Fitting a nanobody to a ProP expression regulator

A binder has to pay for every polar group it takes out of water, and it recovers much of that cost by covering nonpolar surface. The site considered here, on the ProP expression regulator from Oceanospirillales, mixes the two: leucines, isoleucines and a tryptophan lie among polar side chains and exposed backbone, across helices and loops. The problem is to choose side chains that suit each part.

The target sequence, possibly one domain of the protein, is: MQSVPHPENQNQQPETDNSLKNKEAHQLIEDLSARSDKDIMGHEAVRILRLLWPEIFRVSSPRPLKIGIDKDILATGLIPDRLLKIGLRCFTRLDQYLEATRTGRARIGLDGQSDGRVRLDEAVNADLMLYSRWCRQNPPRAFIGQLKLVKTTPENS

The starting nanobody is: QVQLVESGGGLVQAGGSLRLSCAASGRTDIILSTGWFRQAPGKEREFVAAIAFFIGKPYYADSVKGRFTISRDNAKNTVYLQMNSLKPEDTAVYYCAAITKTYGPVYDPRYYDYWGQGTQVTVSS

Modelled complex:
């Protein structure tokens, strides 16, 4: 919570720690901006977001993000839209993020304050993504002998 | 740690131009963005324009788009606001401000931790 920018909130952290994180984030932005989208790993774009806003983009304990946080981030003038899209897509599809997307859970804005809540349809979509991912990782297997062939995917879709 | 000094204000007739300057000194290496805000008598302070240093991208309030241009001279640690086609409604004290700690939307004054003392701009009809 202490990374949320507020005038009263900058008391005891060493300036060199924040300066080093900003320098690393700026270097990553320069490096990734020179690559085509296919050569950019999602986790690399997420690392930029974690360096610049560590309390908002927590990977181990994520909170659902405010709807429209992308516009707020673009208004900082720090990160190009294409890198932000890659990072947000990767972050919001992490298993832990989807698991945190529960109906009624408060969404967090860039200032660290609550702004909106997760709706039921959003939580259902998150569960469907988790289920679809599980299915792709556990494809049906053919039976041999007394086992039966199990089809889980329509052949037309 | 950072000092900001505005200059270039004054009296000008409607339709005229002024250029404001914001000279930064001290720990200028920590400045992430510089913005201009203005406050007219009896009104709330409002965002005018800002420039984000890393990407160099300018931002403008809708009321000044097309008339005002913000730019930066890195060698002089100075940010300029070129104000063209001035209107009486532009009359205000103009403040320069800097973001140095945590990135936030440049139109949000809560993220600006250093402020200049202001320069008066008066546009007469």
């Amino acid at each position: 919570m202490q990374s949320v920018p507020h005038p009263e909130n900058q008391n005891q952290q060493p300036e060199t720690d924040n300066s080093l994180k900003n320098k690393e984030a700026h270097q990553l932005i320069e490096d990734l901006s020179a690559r085509s989208d296919k050569d950019i790993m999602g986790h690399e774009a997420v690392r930029i977001l974690r360096l610049l806003w560590p309390e908002i983009f927590r990977v181990s304990s994520p909170r659902p993000l405010k709807i429209g946080i992308d516009k707020d981030i673009l208004a900082t003038g720090l990160i190009p839209d294409r890198l932000l899209k890659i990072g947000l897509r990767c972050f919001t599809r992490l298993d832990q993020y989807l698991e945190a997307t529960r109906t009624g859970r408060a969404r967090i804005g860039l200032d660290g304050q609550s702004d909106g809540r997760v709706r039921l349809d959003e939580a259902v979509n998150a569960d469907l993504m988790l289920y679809s991912r599980w299915c792709r990782q556990n494809p049906p297997r053919a039976f041999i002998g007394q086992l039966k062939l199990v089809k889980t995917t329509p052949e037309n879709s | 740690q950072v000092q900001l000094v505005e200059s270039g204000g004054g009296l000008v007739q409607a339709g005229g131009s002024l250029r404001l300057s914001c000279a930064a000194s001290g720990r200028t290496d920590i400045i992430l963005s510089t913005g201009w805000f203005r406050q007219a008598p009896g009104k709330e302070r409002e965002f005018v324009a800002a420039i984000a240093f890393f990407i160099g991208k300018p931002y403008y309030a809708d009321s000044v788009k097309g008339r005002f241009t913000i730019s930066r001279d890195n060698a002089k640690n100075t940010v300029y606001l070129q104000m063209n086609s001035l209107k009486p409604e532009d009359t205000a004290v103009y403040y320069c401000a800097a973001i140095t700690k945590t990135y936030g939307p440049v139109y949000d004054p809560r993220y600006y931790d250093y402020w200049g003392q202001g320069t008066q701009v008066t546009v007469s009809s």

Residues are numbered sequentially along each chain, not by an antibody scheme. All structures and binding effects here come from computation rather than measurement. Each mutant carries replacements in the binder and is compared with the parent sequence, meaning the best design so far.

The first mutant is Y103M, in CDR3. The tyrosine lies against target N22, L52, W53 and L78, and its backbone hydrogen-bonds to W53. In a word, the predicted effect of Y103M is neutral, and the parent sequence stays. The pose shifts, but methionine keeps all of those contacts except N22, so the aromatic ring seems to offer nothing that a flexible nonpolar chain cannot.

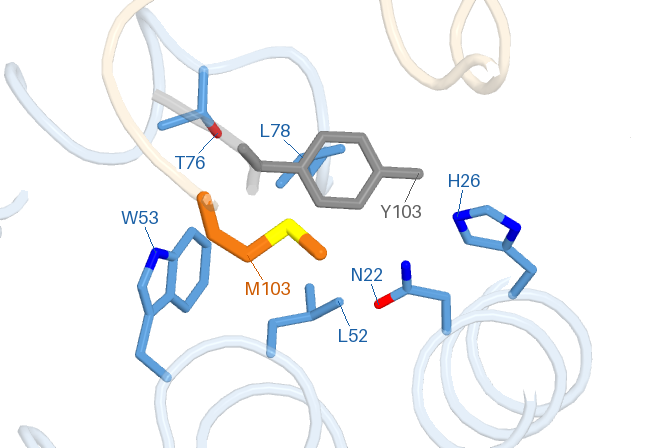
Y103M, with the old side chain in gray, the new one in orange, and target N22, L52, W53 and L78 in blue. Dashes in these pictures mark polar contacts in a single prediction; the text goes by what most predictions agree on, which may be fewer bonds.

F54S changes a CDR2 phenylalanine that rests on target H26, I29 and L78. From what the model says, F54S likely diminishes binding greatly, and it is dropped. The mutant has no reliable modelled pose. Presumably a small hydroxyl side chain cannot cover the largely nonpolar patch under the ring.

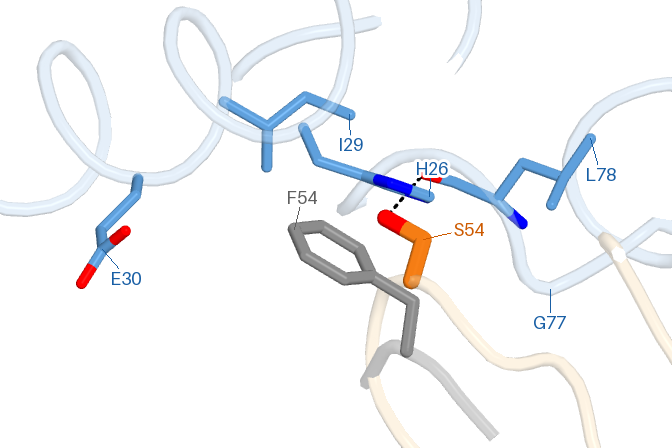
F54S beside target H26, I29 and L78.

F54R replaces the same ring, over target H26, I29 and L78, with arginine. With F54R in place, predicted binding falls, so phenylalanine stays. Again the binder cannot be placed with confidence. Arginine has length, but its charge is probably costly to bury beside isoleucine and leucine.

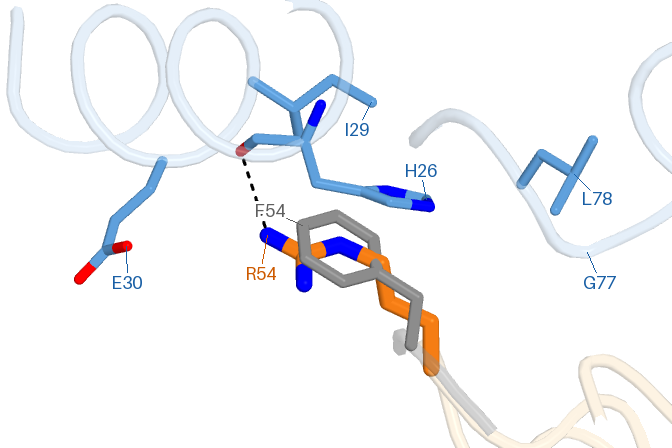
F54R beside target H26, I29, E30 and L78.

Y103S returns to the CDR3 tyrosine that touches target N22, L52, W53 and L78. This mutant is predicted to be a far better binder than the parent sequence, and it takes over that role. Serine itself only grazes target L110 and D111, but the whole binder resettles. Binder L32 now meets target L78, while binder F54 gains target N22 and a hydrogen bond from its backbone to H26. In exchange, F54 leaves target I29, and binder I55 leaves target L78 and I79. Removing the bulky hydrophobic group probably lets the other loops seat more favorably.

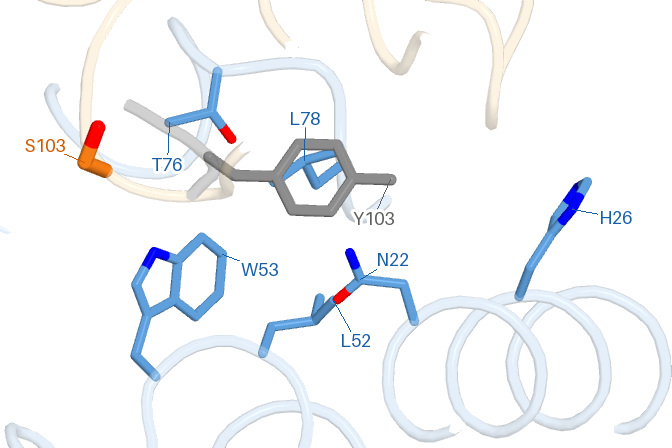
Y103S with target N22, L52, W53 and L78.

F54L alters the phenylalanine in its new setting, against target N22, H26 and L78. The mutant's computed affinity is much lower than that of the parent sequence, and it is set aside. In a shifted pose, leucine keeps H26, L78 and the backbone hydrogen bond but loses N22, while binder I55 regains target I79. Being nonpolar is apparently not enough, and a broad, flat ring may fit better than a branched chain.

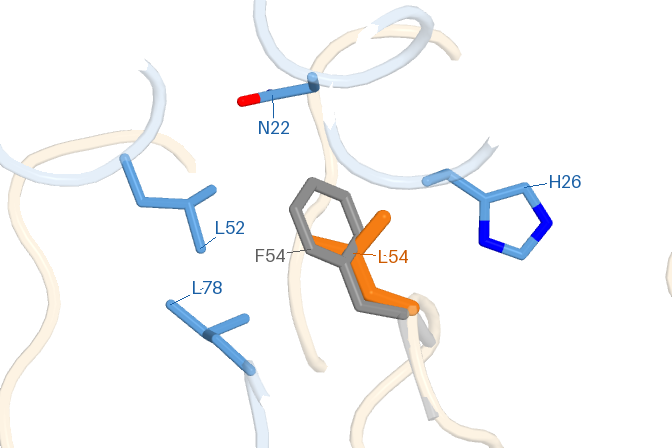
F54L near target N22, H26, L52 and L78, with the old binder laid onto the new pose.

G104N gives a side chain to a CDR3 glycine that only brushes target T76. The computed verdict on G104N is improved binding, and it joins Y103S in the parent sequence. Asparagine also hardly touches T76, so its own contacts do not explain the gain. Elsewhere, binder S103 gains a hydrogen bond to the backbone of target L110, binder I55 reaches target I79, and binder V106 leaves target T76. Replacing a flexible glycine may favor a useful loop shape.

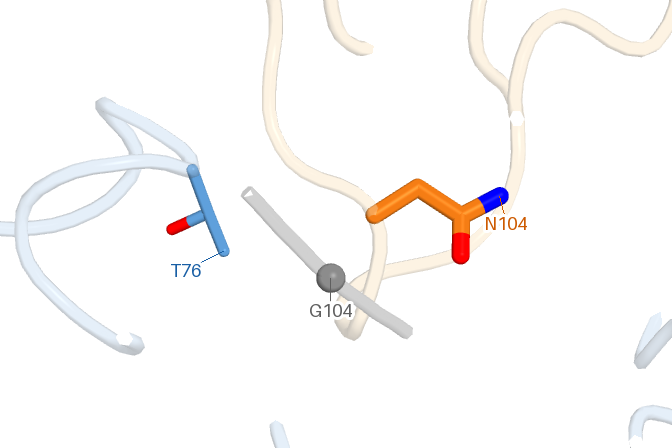
G104N next to target T76.

The next mutant combines Y59Q and T102M. Binder Y59, in CDR2, hydrogen-bonds to the backbone of target L74 and covers G77. Binder T102, in CDR3, sits against target L52, W53 and L78, hydrogen-bonding to W53 and the L52 backbone. In short, the prediction for the pair is far worse, and neither is kept. No dependable pose emerges. Losing either the ring or the threonine hydroxyl could be responsible, and this mutant cannot separate them.

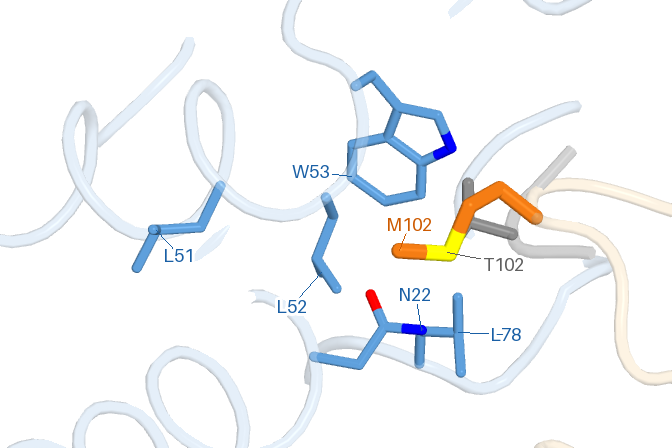
T102M near target L52, W53 and L78, with the mutant laid onto the earlier design's pose.

S103R replaces the serine that touches target L110 and hydrogen-bonds to its backbone. According to the model, S103R likely has little effect on binding, so serine stays. Arginine loses the hydrogen bond but still lies against L110. There appears to be room here for a long side chain, at least a flexible one with a polar tip.

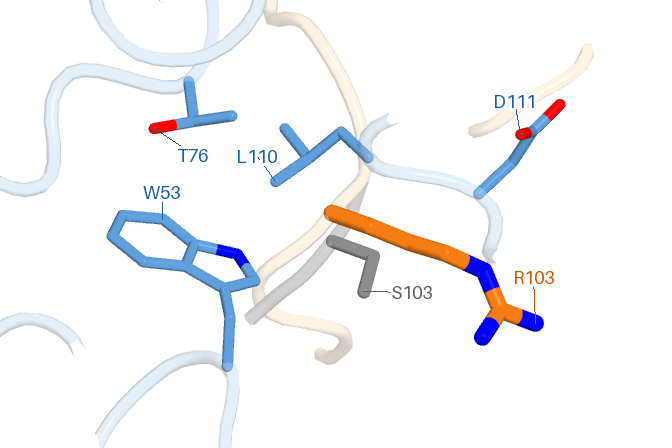
S103R with target W53, T76, L110 and D111.

Y59I and P105V come together. The tyrosine engages target G77 and the L74 backbone, and the CDR3 proline rests on target A75. With both in place, predicted binding falls sharply, and the parent sequence stands. Both new side chains touch A75, but the pose moves. Binder A52 and I55 leave target G77, and binder F54 leaves target L78, although I55 gains target I29 and binder V106 gains target A75 and T76. The branched side chains may push CDR2 off the target loop, but neither can be blamed alone.

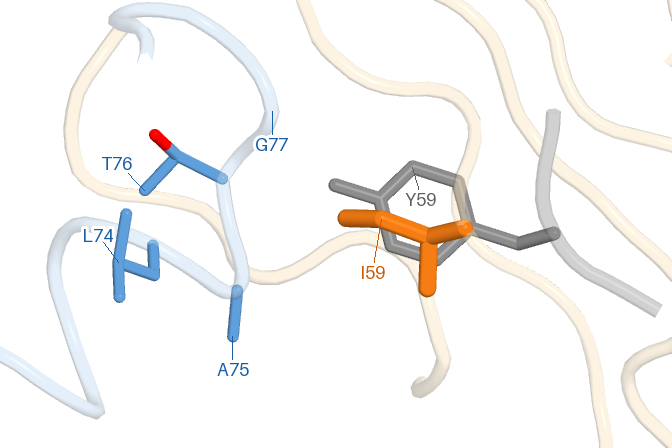
Y59I beside target L74, A75, T76 and G77.

F54L is now tried with G104N present, the phenylalanine still touching target N22, H26 and L78. The result is predicted to be a poorer binder than the parent sequence, and it is not kept. Leucine retains only the backbone hydrogen bond to H26. Binder D29 gains a hydrogen bond to target S19 and binder I55 reaches target I29, while binder S103 loses its bond to target L110. The added contacts apparently cannot make up for the ring.

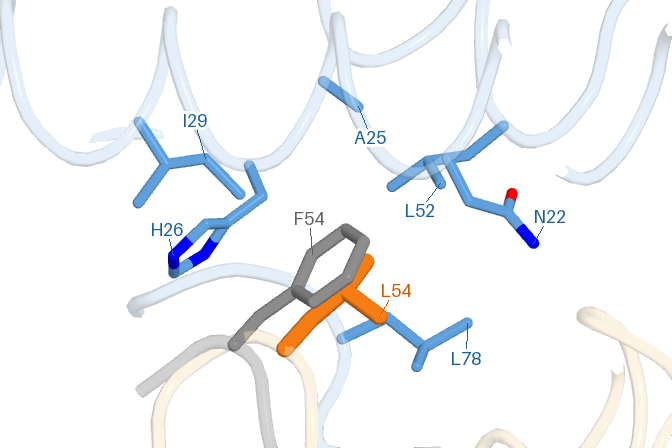
F54L among target N22, A25, H26, I29, L52 and L78.

L32V shortens the CDR1 leucine that leans on target L78. The modelled affinity of this mutant is far lower than that of the parent sequence, so leucine stays. Valine scarcely reaches target N22 and L78. Binder F54, I55 and V106 pick up target L52, I29 and T76 respectively, and binder S103 loses its hydrogen bond. The likely lesson is reach, since nonpolar packing weakens quickly as a gap opens.

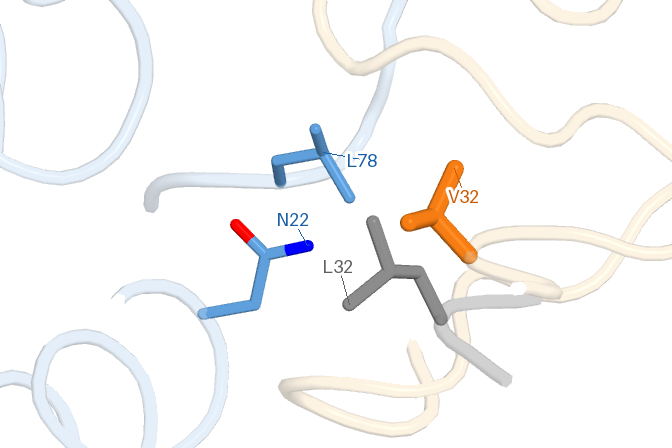
L32V with target N22 and L78.

S33G removes the neighboring CDR1 side chain, which only skims target T76. The model's verdict on S33G is reduced binding, and serine is retained. Glycine makes no lasting target contact, binder P105 leaves target A75, and binder V106 gains target T76. So little direct contact is lost at the replaced residue that the cause may be indirect, perhaps a looser backbone beside binder L32.

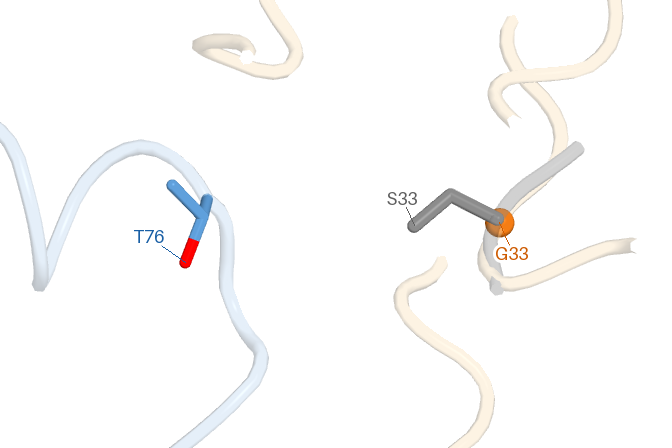
S33G next to target T76.

S103L puts leucine in place of the serine bonded to the backbone of target L110. In a word, the prediction for S103L is worse, and it is dropped. Leucine makes only glancing contact with target W53, T76 and L110. Arginine gives up the same hydrogen bond without penalty, so the likelier fault is a nonpolar group that finds nowhere snug to sit.

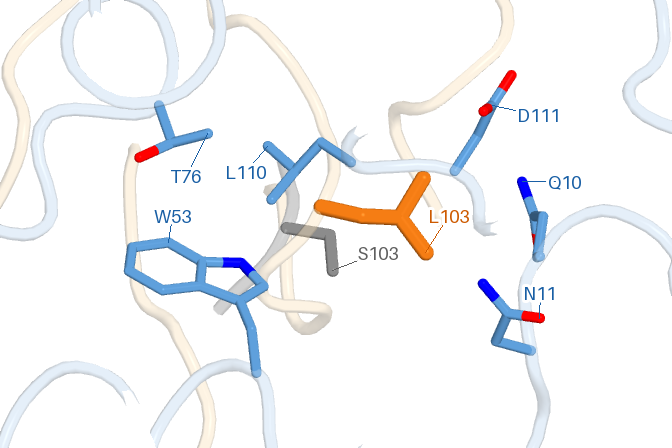
S103L with target W53, T76, L110 and D111.

S103Y restores the original tyrosine where serine now meets target L110. From what the model says, S103Y likely diminishes binding, and serine again stays. Tyrosine lies against L110 without the hydrogen bond or its own earlier contacts, and binder P105 loses target A75. Hydrophobic bulk seems to suit this position poorly, perhaps because it disturbs the seating of CDR3.

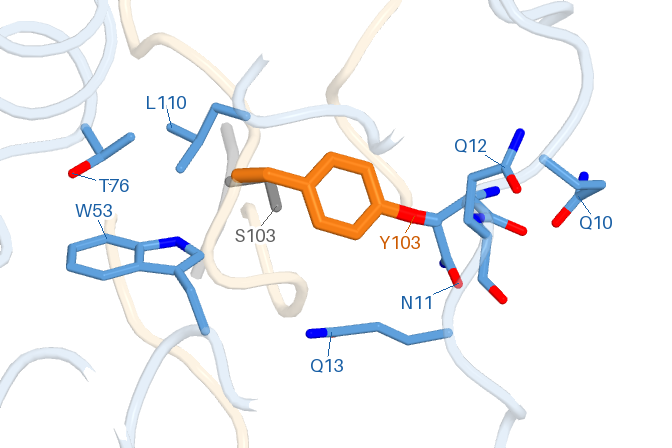
S103Y with target W53, T76, L110 and the stretch from Q10 to Q13.

F54W and Y59F change two CDR2 rings at once. Binder F54 touches target N22, H26 and L78, with a backbone hydrogen bond to H26, and binder Y59 covers target G77 and bonds to the L74 backbone. With both in place, predicted binding rises, and both are carried forward. In a shifted pose, tryptophan spreads over target N22, A25, H26, I29, L52 and L78, and phenylalanine lies on target A75 and G77. The hydrogen bonds to H26 and L74 disappear, as does the one from binder S103 to target L110, and binder T102 no longer packs against target W53. The wider coverage by tryptophan is a plausible cause, but neither replacement is tested alone.

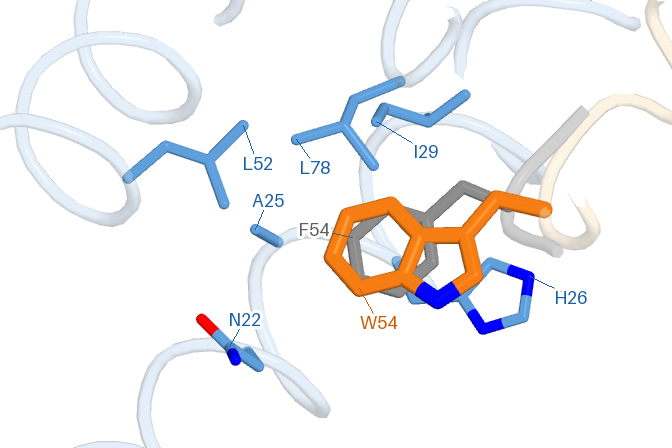
F54W among target N22, A25, H26, I29, L52 and L78.

The best design overall carries F54W, Y59F, Y103S and G104N. It is predicted to bind far better than the starting nanobody, with a confidently modelled interface.

Its sequence is: QVQLVESGGGLVQAGGSLRLSCAASGRTDIILSTGWFRQAPGKEREFVAAIAFWIGKPFYADSVKGRFTISRDNAKNTVYLQMNSLKPEDTAVYYCAAITKTSNPVYDPRYYDYWGQGTQVTVSS

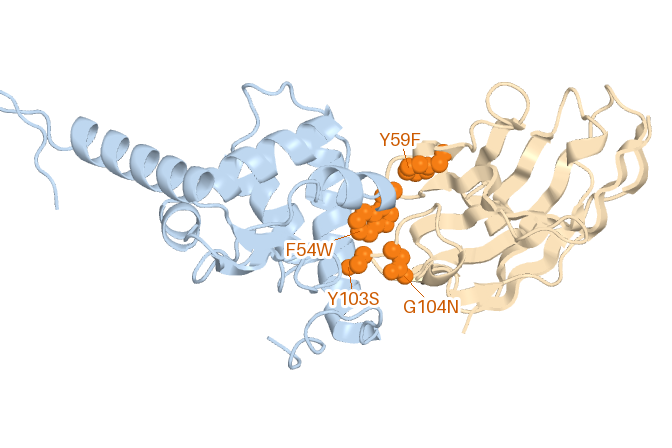
The final complex, with the target in pale blue, the binder in pale orange, and the side chains that differ from the start as orange spheres.

The predictions favor a binder that gathers nonpolar side chains around target L78. Binder position 54 calls for a broad aromatic ring, phenylalanine or tryptophan, spanning that leucine and the helix bearing target H26. Binder position 32 needs the reach of leucine. Binder A52, I55 and an aromatic residue at 59 cover target G77, and the hydroxyl at 59 appears dispensable, at least alongside W54.

In CDR3, the favored design keeps T102 hydrogen-bonded to target L52 and W53, and P105, V106 and Y107 around target A75, though no mutant isolates these residues. Binder position 103 does best with a polar side chain: serine, which ends up hydrogen-bonded to target W53, or arginine, which does about as well where tried. Asparagine at 104 and serine at 33 are both favored over glycine, despite making little contact. The predictions argue against serine, arginine or leucine at 54, a shorter chain at 32, and hydrophobic bulk at 103. On the weaker evidence of paired replacements, they also argue against giving up the ring at 59.